# Fitting a helical minibinder to a SnoaL-like domain

How can a small protein cover exposed aromatic rings while also accommodating the charges and backbone groups around them? That is the problem posed by this site on a SnoaL-like domain protein from Gimesia aquarii. Burying an oily surface is generally favorable, but a polar group that loses its water needs a new partner.

Target sequence: MTNRDLTLCFIERFCAGDVEGLVSILAENLQFRGPFHQFESREGYLTCLRHDPPVPSQFQVVSITESEDQVAVFFEYQKSNESVLIAQLFKCFDNQITEILLVFDGRGFVPD

Starting minibinder, 79 residues: SEEEVARRVRRLLRKLRRFAREFNSSELLYILRANRRAARRNPGSRRKVLRTLQLLAFLTGVGEGPDEDDEEDEDDEDD

Here is the predicted structure of the unmutated complex.
Amino acid sequence: MTNRDLTLCFIERFCAGDVEGLVSILAENLQFRGPFHQFESREGYLTCLRHDPPVPSQFQVVSITESEDQVAVFFEYQKSNESVLIAQLFKCFDNQITEILLVFDGRGFVPD
Amino acid sequence: SEEEVARRVRRLLRKLRRFAREFNSSELLYILRANRRAARRNPGSRRKVLRTLQLLAFLTGVGEGPDEDDEEDEDDEDD
């Protein structure tokens, strides 16, 4: 499985709410960083997902760029008639994702 | 229905606040407080707030399902 395929698998399973499907593709020592939170392990990352999995949602890949052990993915997550453009940088090793950097503009979430 | 929207807003706010406190996310707490105030002051904005909270739930991995505690979150410092 290429690194590109691995990251697409992650996004697809996450957006489908398939939390158990994420276990095999995430390294135990997963490092996750995002605007709101960070995790230092797969268990930490999956804890909230397992309690109440995300509702299945649509997504559309805008761009994927792969170089060495990293994959950058830009995709739109769609819910109802709202969407957000999300960027994620993945680092992969031995057919597992070892790092995820999540980026999005959070200022649009503050009501005026 | 408007009652269902209000119930879903309260549920998501409770779940997302729990997440934000667990992971010490001051940014998320700020956003949630702002959305809670908007929904309380302007009932007409609840649907927009619900959509915002649903996007935040996706971004954090928090589900929309029923919680064991579906009652209102009453720890309001309202600051």
């Amino acid at each position: 499985m290429t690194n590109r395929d691995l990251t697409l698998c992650f996004i697809e399973r996450f957006c489908a709410g398939d939390v158990e499907g994420l276990v095999s593709i995430l390294a135990e020592n997963l490092q996750f960083r995002g605007p709101f939170h960070q995790f230092e392990s797969r268990e930490g990352y999956l804890t909230c997902l397992r309690h109440d999995p995300p509702v299945p949602s649509q997504f559309q890949v805008v761009s994927i760029t792969e170089s060495e052990d990293q994959v950058a993915v830009f995709f739109e997550y769609q819910k109802s008639n709202e969407s957000v453009l999300i960027a994620q940088l993945f680092k992969c090793f031995d057919n597992q994702i070892t790092e995820i950097l999540l980026v999005f503009d959070g200022r649009g979430f503050v009501p005026d | 229905s408007e009652e269902e929207v209000a119930r879903r807003v309260r549920r998501l706010l409770r779940k997302l606040r729990r997440f934000a406190r667990e992971f010490n996310s001051s940014e998320l707490l700020y956003i949630l407080r702002a959305n809670r105030r908007a929904a309380r002051r302007n009932p007409g904005s609840r649907r927009k707030v619900l959509r915002t909270l649903q996007l935040l739930a996706f971004l954090t991995g928090v589900g929309e399902g029923p919680d064991e505690d579906d009652e209102e979150d009453e720890d309001d410092e309202d600051d």

Residues belong to the binder unless identified as the target's. At the start, helix 1 lies against target H37, F39 and D52, helix 2 covers target F36 and F109 through P111, and helix 3 reaches target Y77, I86, F104 and F109.

All structures and outcomes here are computed, so treat them as plausible estimates rather than measurements. Each variant is made from the best design so far and compared with it.

## F23->H + L55->M

What happens with a more polar ring in helix 1 and a more flexible chain in helix 3?

Result: The pair is predicted to be advantageous. H23 keeps the phenylalanine's contacts with target H37 and F39. M55 touches target Y77 and F109, as leucine does, and also reaches target K79, E82 and S83. That reach may help, though neither substitution can be credited alone. Both are carried forward.

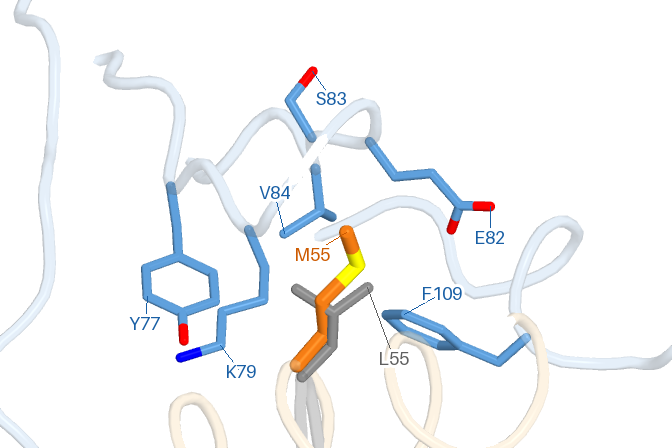
L55->M, with the old side chain gray, the new one orange, and target residues including Y77, E82 and F109 blue. Each close-up shows one of several predicted models, with close polar atoms joined by dashes; the text counts only contacts that most of the models share.

## F58->L

How does the design respond when this helix 3 ring becomes leucine?

Result: Predicted binding is stronger, and L58 is kept. Leucine gives up target F14, C15, F75 and I86 while retaining target S57 and Y77. Meanwhile M55 gains target V84, and L59 gains target Y77. The smaller side chain may let its neighbors settle against the target's strands.

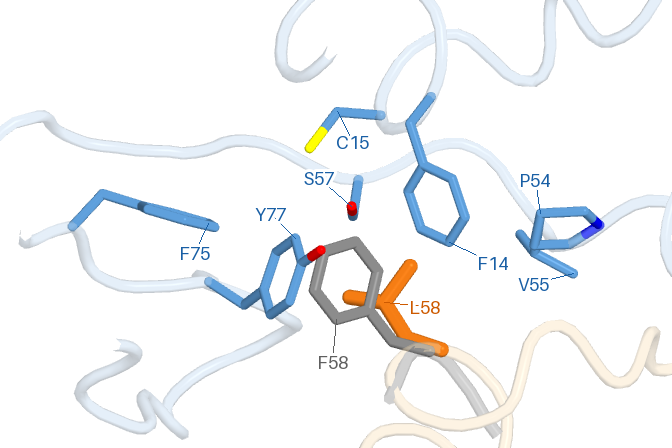
F58->L beside target F14, S57, F75 and Y77.

## S25->F + L28->F

What follows from placing phenylalanines in the first loop and helix 2?

Result: The combination is predicted to be severely damaging. Both original residues touch target F36, and S25 hydrogen-bonds to its backbone. The variant cannot be placed reliably on the target, so crowding by the new rings is only a possible explanation.

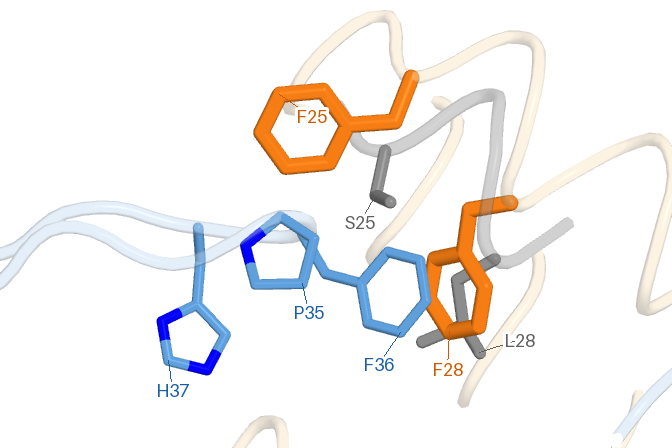
S25->F + L28->F near target P35, F36 and H37.

## R51->H + E64->K

What if helix 3 trades an arginine for histidine while the following loop reverses a charge?

Result: Predicted binding is much weaker. Beforehand, R51 forms a salt bridge with target E82, and E64 rests against target V55. Shorter, mostly neutral histidine would probably replace that bridge poorly, but the new arrangement is uncertain and either substitution could be responsible.

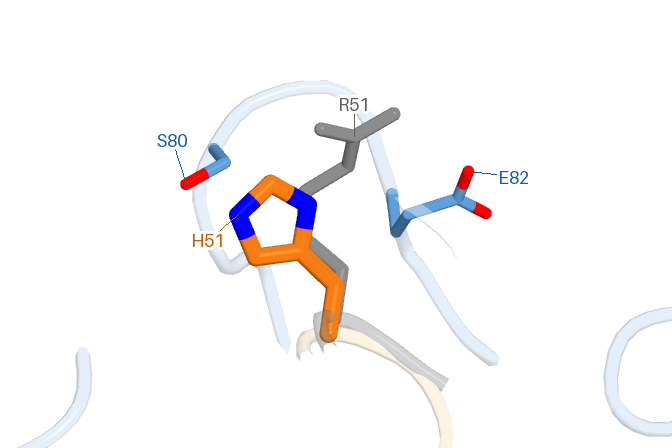
R51->H near target S80 and E82.

## S25->D

How does aspartate compare with serine in the first loop?

Result: This substitution alone is predicted to be highly damaging, and no dependable complex emerges. Serine's hydroxyl can donate a hydrogen bond, whereas charged aspartate cannot and is costly to remove from water. Either difference could matter beside the ring and backbone of target F36.

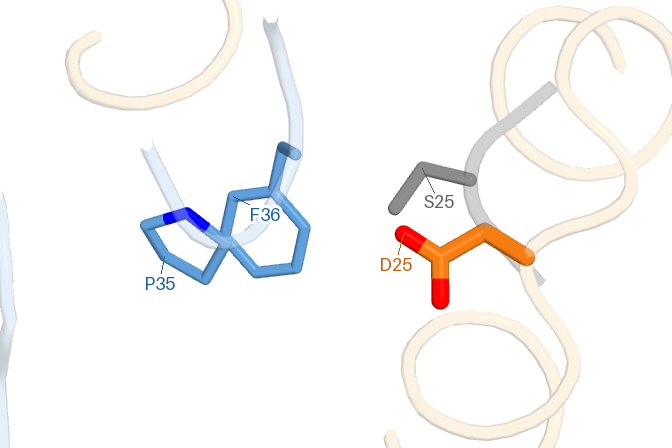
S25->D beside target P35 and F36.

## F19->L + M55->E

What do leucine in helix 1 and glutamate in helix 3 do together?

Result: They make predicted binding far weaker. L19 still touches target H37. E55 touches target K79 and F109 but loses methionine's packing on target E82 through V84, and it brings a negative charge close to that same E82. The R51 salt bridge and S25 hydrogen bond also disappear. Repulsion is a plausible cause, although L19 may contribute.

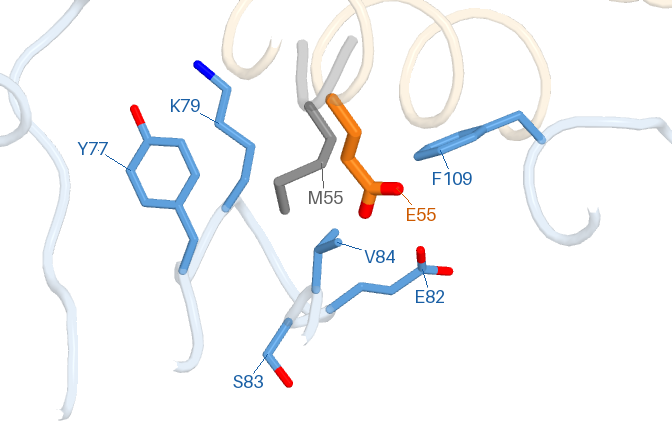
M55->E among target K79, E82, V84 and F109.

## K15->D + E27->R

What is the effect of opposite charge reversals in helices 1 and 2?

Result: The exchange is predicted to be very damaging. K15's salt bridge with target D52 is lost, D15 finds no lasting partner, and Q54 leaves target K79. R27 lies against target F36 just as glutamate does, which makes position 15 the likelier source of trouble.

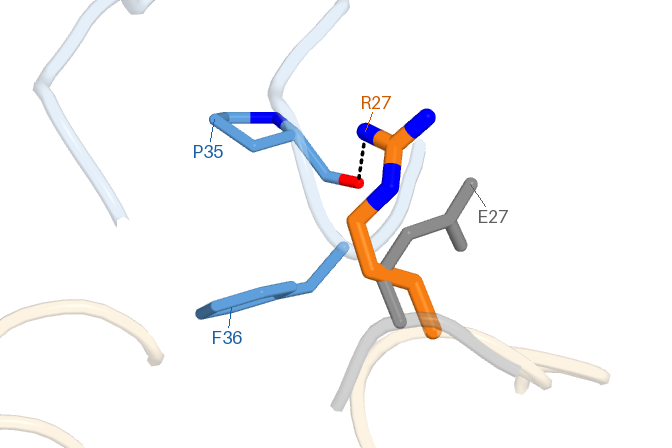
E27->R next to target P35 and F36.

## H23->Y + L58->R

How do a larger ring in helix 1 and a positive charge in helix 3 fare?

Result: Predicted binding is far weaker. Y23 adds target C48 to histidine's contacts, R58 hydrogen-bonds to target S57, and Q54 gains a hydrogen bond to target K79. However, R58 sits near that lysine's positive charge, L59 loses target I86, and E64 loses target V55. Repulsion and disturbed packing may outweigh the new bonds.

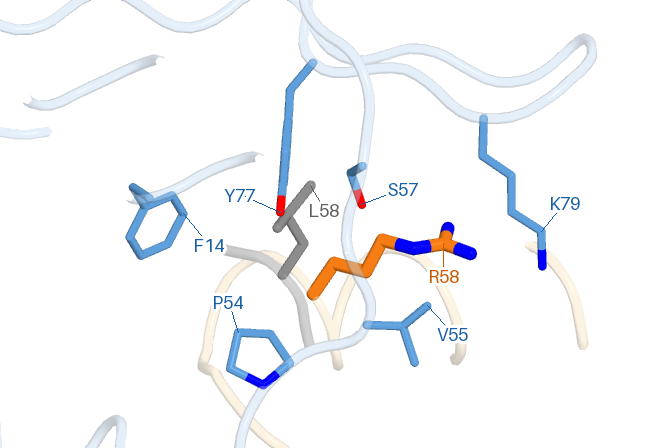
L58->R near target S57, Y77 and K79.

## H23->L + G63->F

What happens when helix 1 and the loop after helix 3 each receive a hydrophobic residue?

Result: The variant is predicted to be severely damaging, and its placement is unreliable. Before the change, H23 touches target H37 and F39, while the G63 backbone hydrogen-bonds to target D52. Glycine permits backbone shapes that phenylalanine resists, so loop distortion is one possibility.

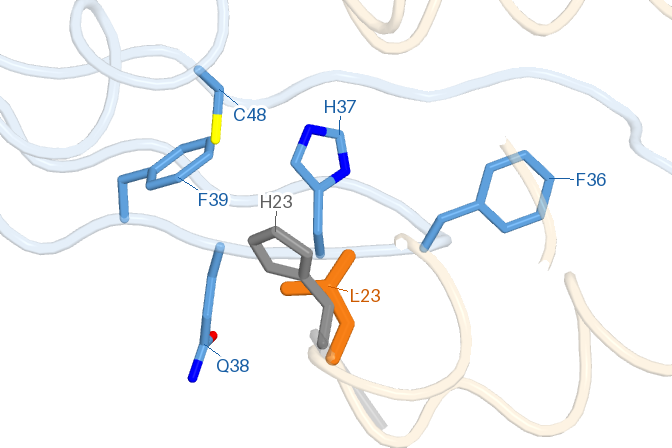
H23->L, with the variant laid onto the earlier design's pose, near target H37, Q38 and F39.

## Y30->N

Does it matter if this helix 2 tyrosine becomes a small amide?

Result: Predicted binding is weaker. Tyrosine rests on target V110, whereas asparagine makes no consistent contact. It is probably too short and polar to cover the valine.

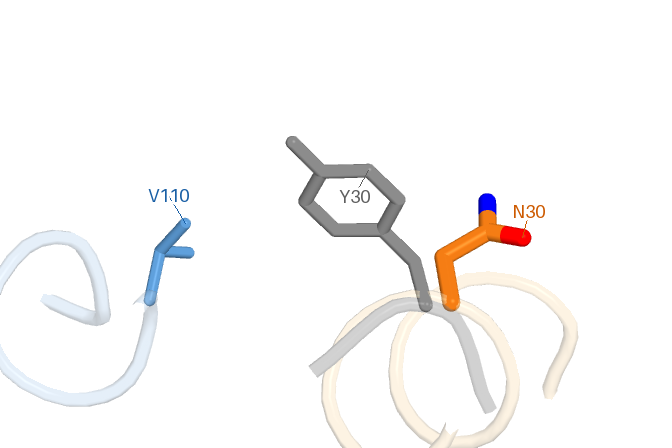
Y30->N beside target V110.

## M55->V + V62->K

What comes of valine in helix 3 and lysine in the loop beyond it?

Result: Together they are predicted to be damaging. V55 retains target V84 and F109 but no longer reaches target E82 or S83. Position 62 only grazes the target in either form. L58, L59 and E64 lose target S57, Y77 and V55, respectively, suggesting that the fit loosens beyond the substituted sites.

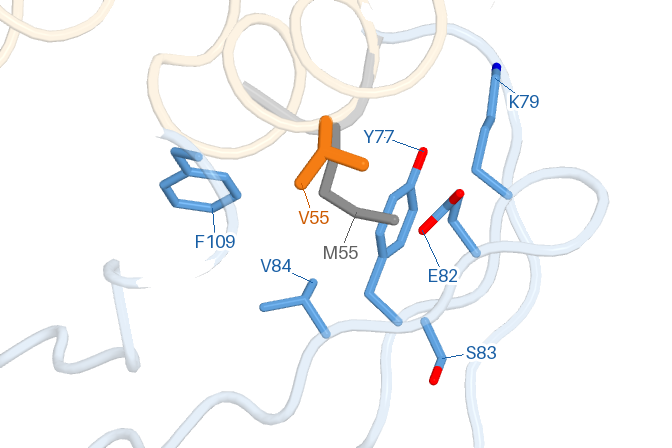
M55->V among target E82, S83, V84 and F109.

## H23->K + Y30->N

How does lysine in helix 1 combine with the asparagine in helix 2?

Result: Predicted binding is much weaker. K23 still touches target H37 and F39, but N30 again misses target V110. S25 also stops packing against target F36, and E64 against target V55. Since Y30->N alone costs less, lysine appears to add to the penalty.

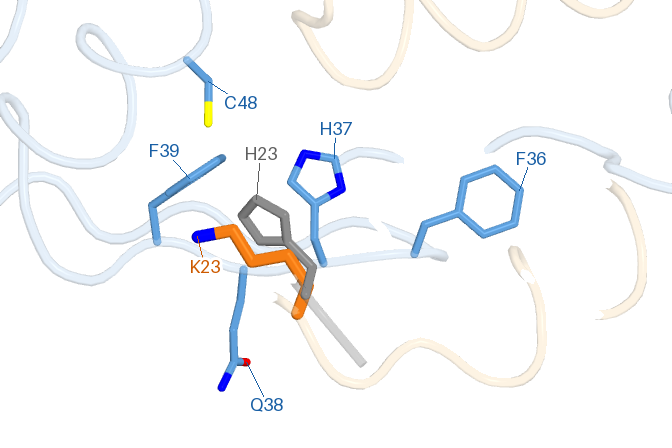
H23->K near target H37, Q38 and F39.

## I31->M

What changes when this branched helix 2 side chain becomes unbranched?

Result: Methionine is predicted to be damaging. It keeps isoleucine's contacts with target F36 and F109 and adds target G106, so the contacts do not explain the outcome. Perhaps the stiffer isoleucine fits these rings better.

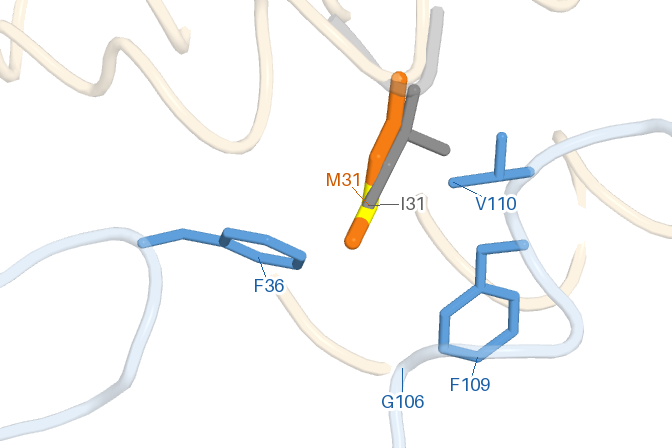
I31->M among target F36, G106 and F109.

## N35->S + L59->F

What if a helix 2 side chain shrinks while one in helix 3 grows?

Result: Predicted binding is far weaker, with no trustworthy arrangement of the complex. N35 originally hydrogen-bonds to the backbone of target F109 and touches target P111. L59 sits among target Y77, I86, F104 and F109. Serine may fall short of its partner, phenylalanine may overfill the pocket, or both.

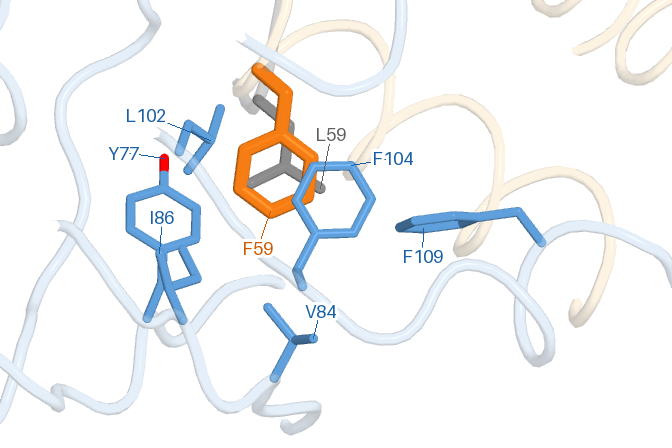
L59->F among target Y77, I86, F104 and F109.

## F19->M + L59->I

How does the site respond to differently shaped hydrophobic residues in helices 1 and 3?

Result: The pair is predicted to be advantageous, and both substitutions are carried forward. M19 retains target H37, and I59 retains target Y77, I86, F104 and F109. Elsewhere, H23 gains a hydrogen bond to the backbone of target Q38 and T60 meets target H37, while S25 loses its hydrogen bond to target F36. A subtle repositioning may explain the gain, which cannot be assigned to either substitution.

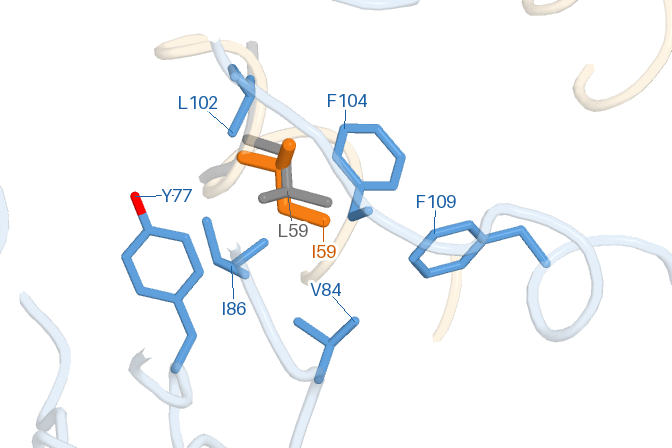
L59->I among target Y77, I86, F104 and F109.

## E27->K

What does a lone charge reversal in helix 2 do?

Result: It is predicted to be tolerated, with essentially no change, so E27 stays. Both side chains lie against target F36, probably through their hydrocarbon portions. This indifference to charge supports the earlier suspicion of K15->D.

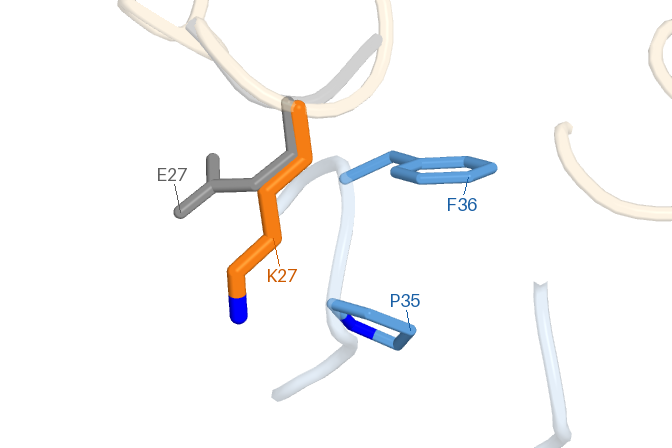
E27->K beside target P35 and F36.

## H23->S

How does a small hydroxyl compare with this helix 1 ring?

Result: Predicted binding is weaker. Serine keeps target H37 but loses target F39 and the hydrogen bond to target Q38. T60 also leaves target H37. S25 regains its bond to target F36, apparently without making up the difference.

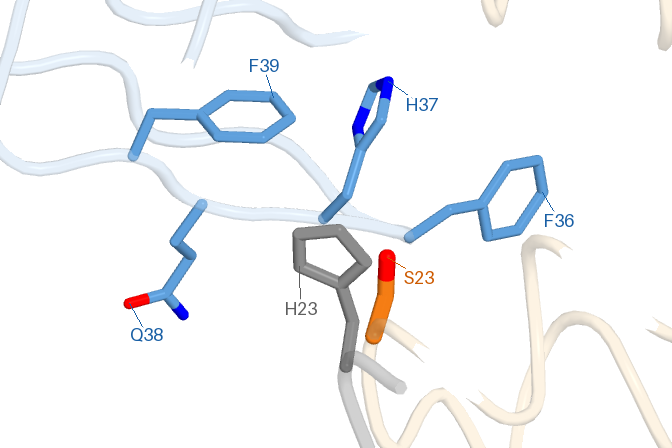
H23->S near target H37, Q38 and F39.

## H23->N

What happens with an amide at the same position?

Result: Asparagine is predicted to be damaging. It touches target H37 but reproduces neither histidine's packing on target F39 nor its bond to target Q38. The S25 bond returns, while G63 loses a hydrogen bond to target D52. Polarity without histidine's shape and reach seems insufficient.

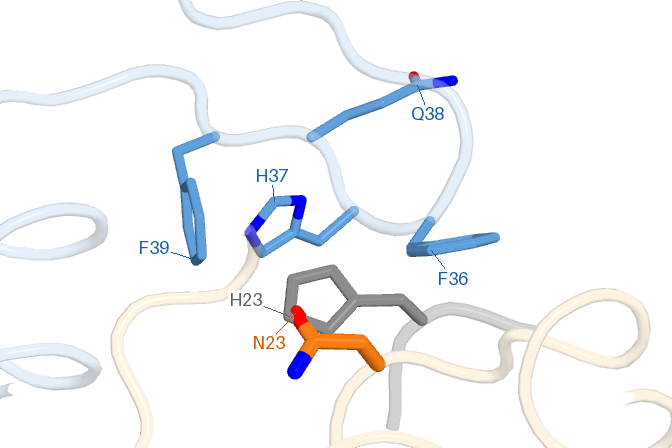
H23->N near target H37, Q38 and F39.

## The resulting design

The best design overall carries F19->M + F23->H + L55->M + F58->L + L59->I. Its predicted binding is far stronger than that of the starting design, and its interface is modelled with confidence.

Final sequence: SEEEVARRVRRLLRKLRRMAREHNSSELLYILRANRRAARRNPGSRRKVLRTLQMLALITGVGEGPDEDDEEDEDDEDD

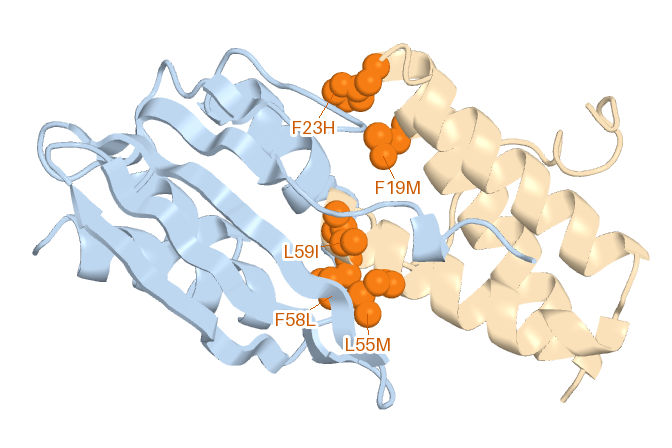
The whole final complex, with the target pale blue, the binder pale orange, and side chains that differ from the start as orange spheres.

## What this target wants from a binder

The predictions favor a hydrophobic center in which shape matters more than bulk. In helix 3, I59 sits among target Y77, I86, F104 and F109, and long, neutral M55 spans target E82 through V84. Both arrive with a second substitution, so the clearest evidence is for leucine over phenylalanine at 58, beside target Y77. In helix 2, the predictions prefer branched I31 against target F36 and F109, and the ring of Y30 over target V110.

Around that center, they favor well-placed polar groups. H23 combines packing on target H37 and F39 with a hydrogen bond to the backbone of target Q38, while nonpolar M19 also covers target H37. Small, neutral S25 suits the spot beside target F36, even when its hydrogen bond is absent. Position 27 accepts either charge.

Paired substitutions suggest, less firmly, preserving the salt bridges from K15 to target D52 and from R51 to target E82, along with the hydrogen bonds from N35 to target F109 and from G63 to target D52.

The predictions disfavor aspartate at 25, methionine at 31, and short polar replacements at 23 or 30. Judging from pairs, they also argue against phenylalanine at 25, 28, 59 or 63, and against like charges facing each other: an acid at 55 near target E82, or a base at 58 near target K79.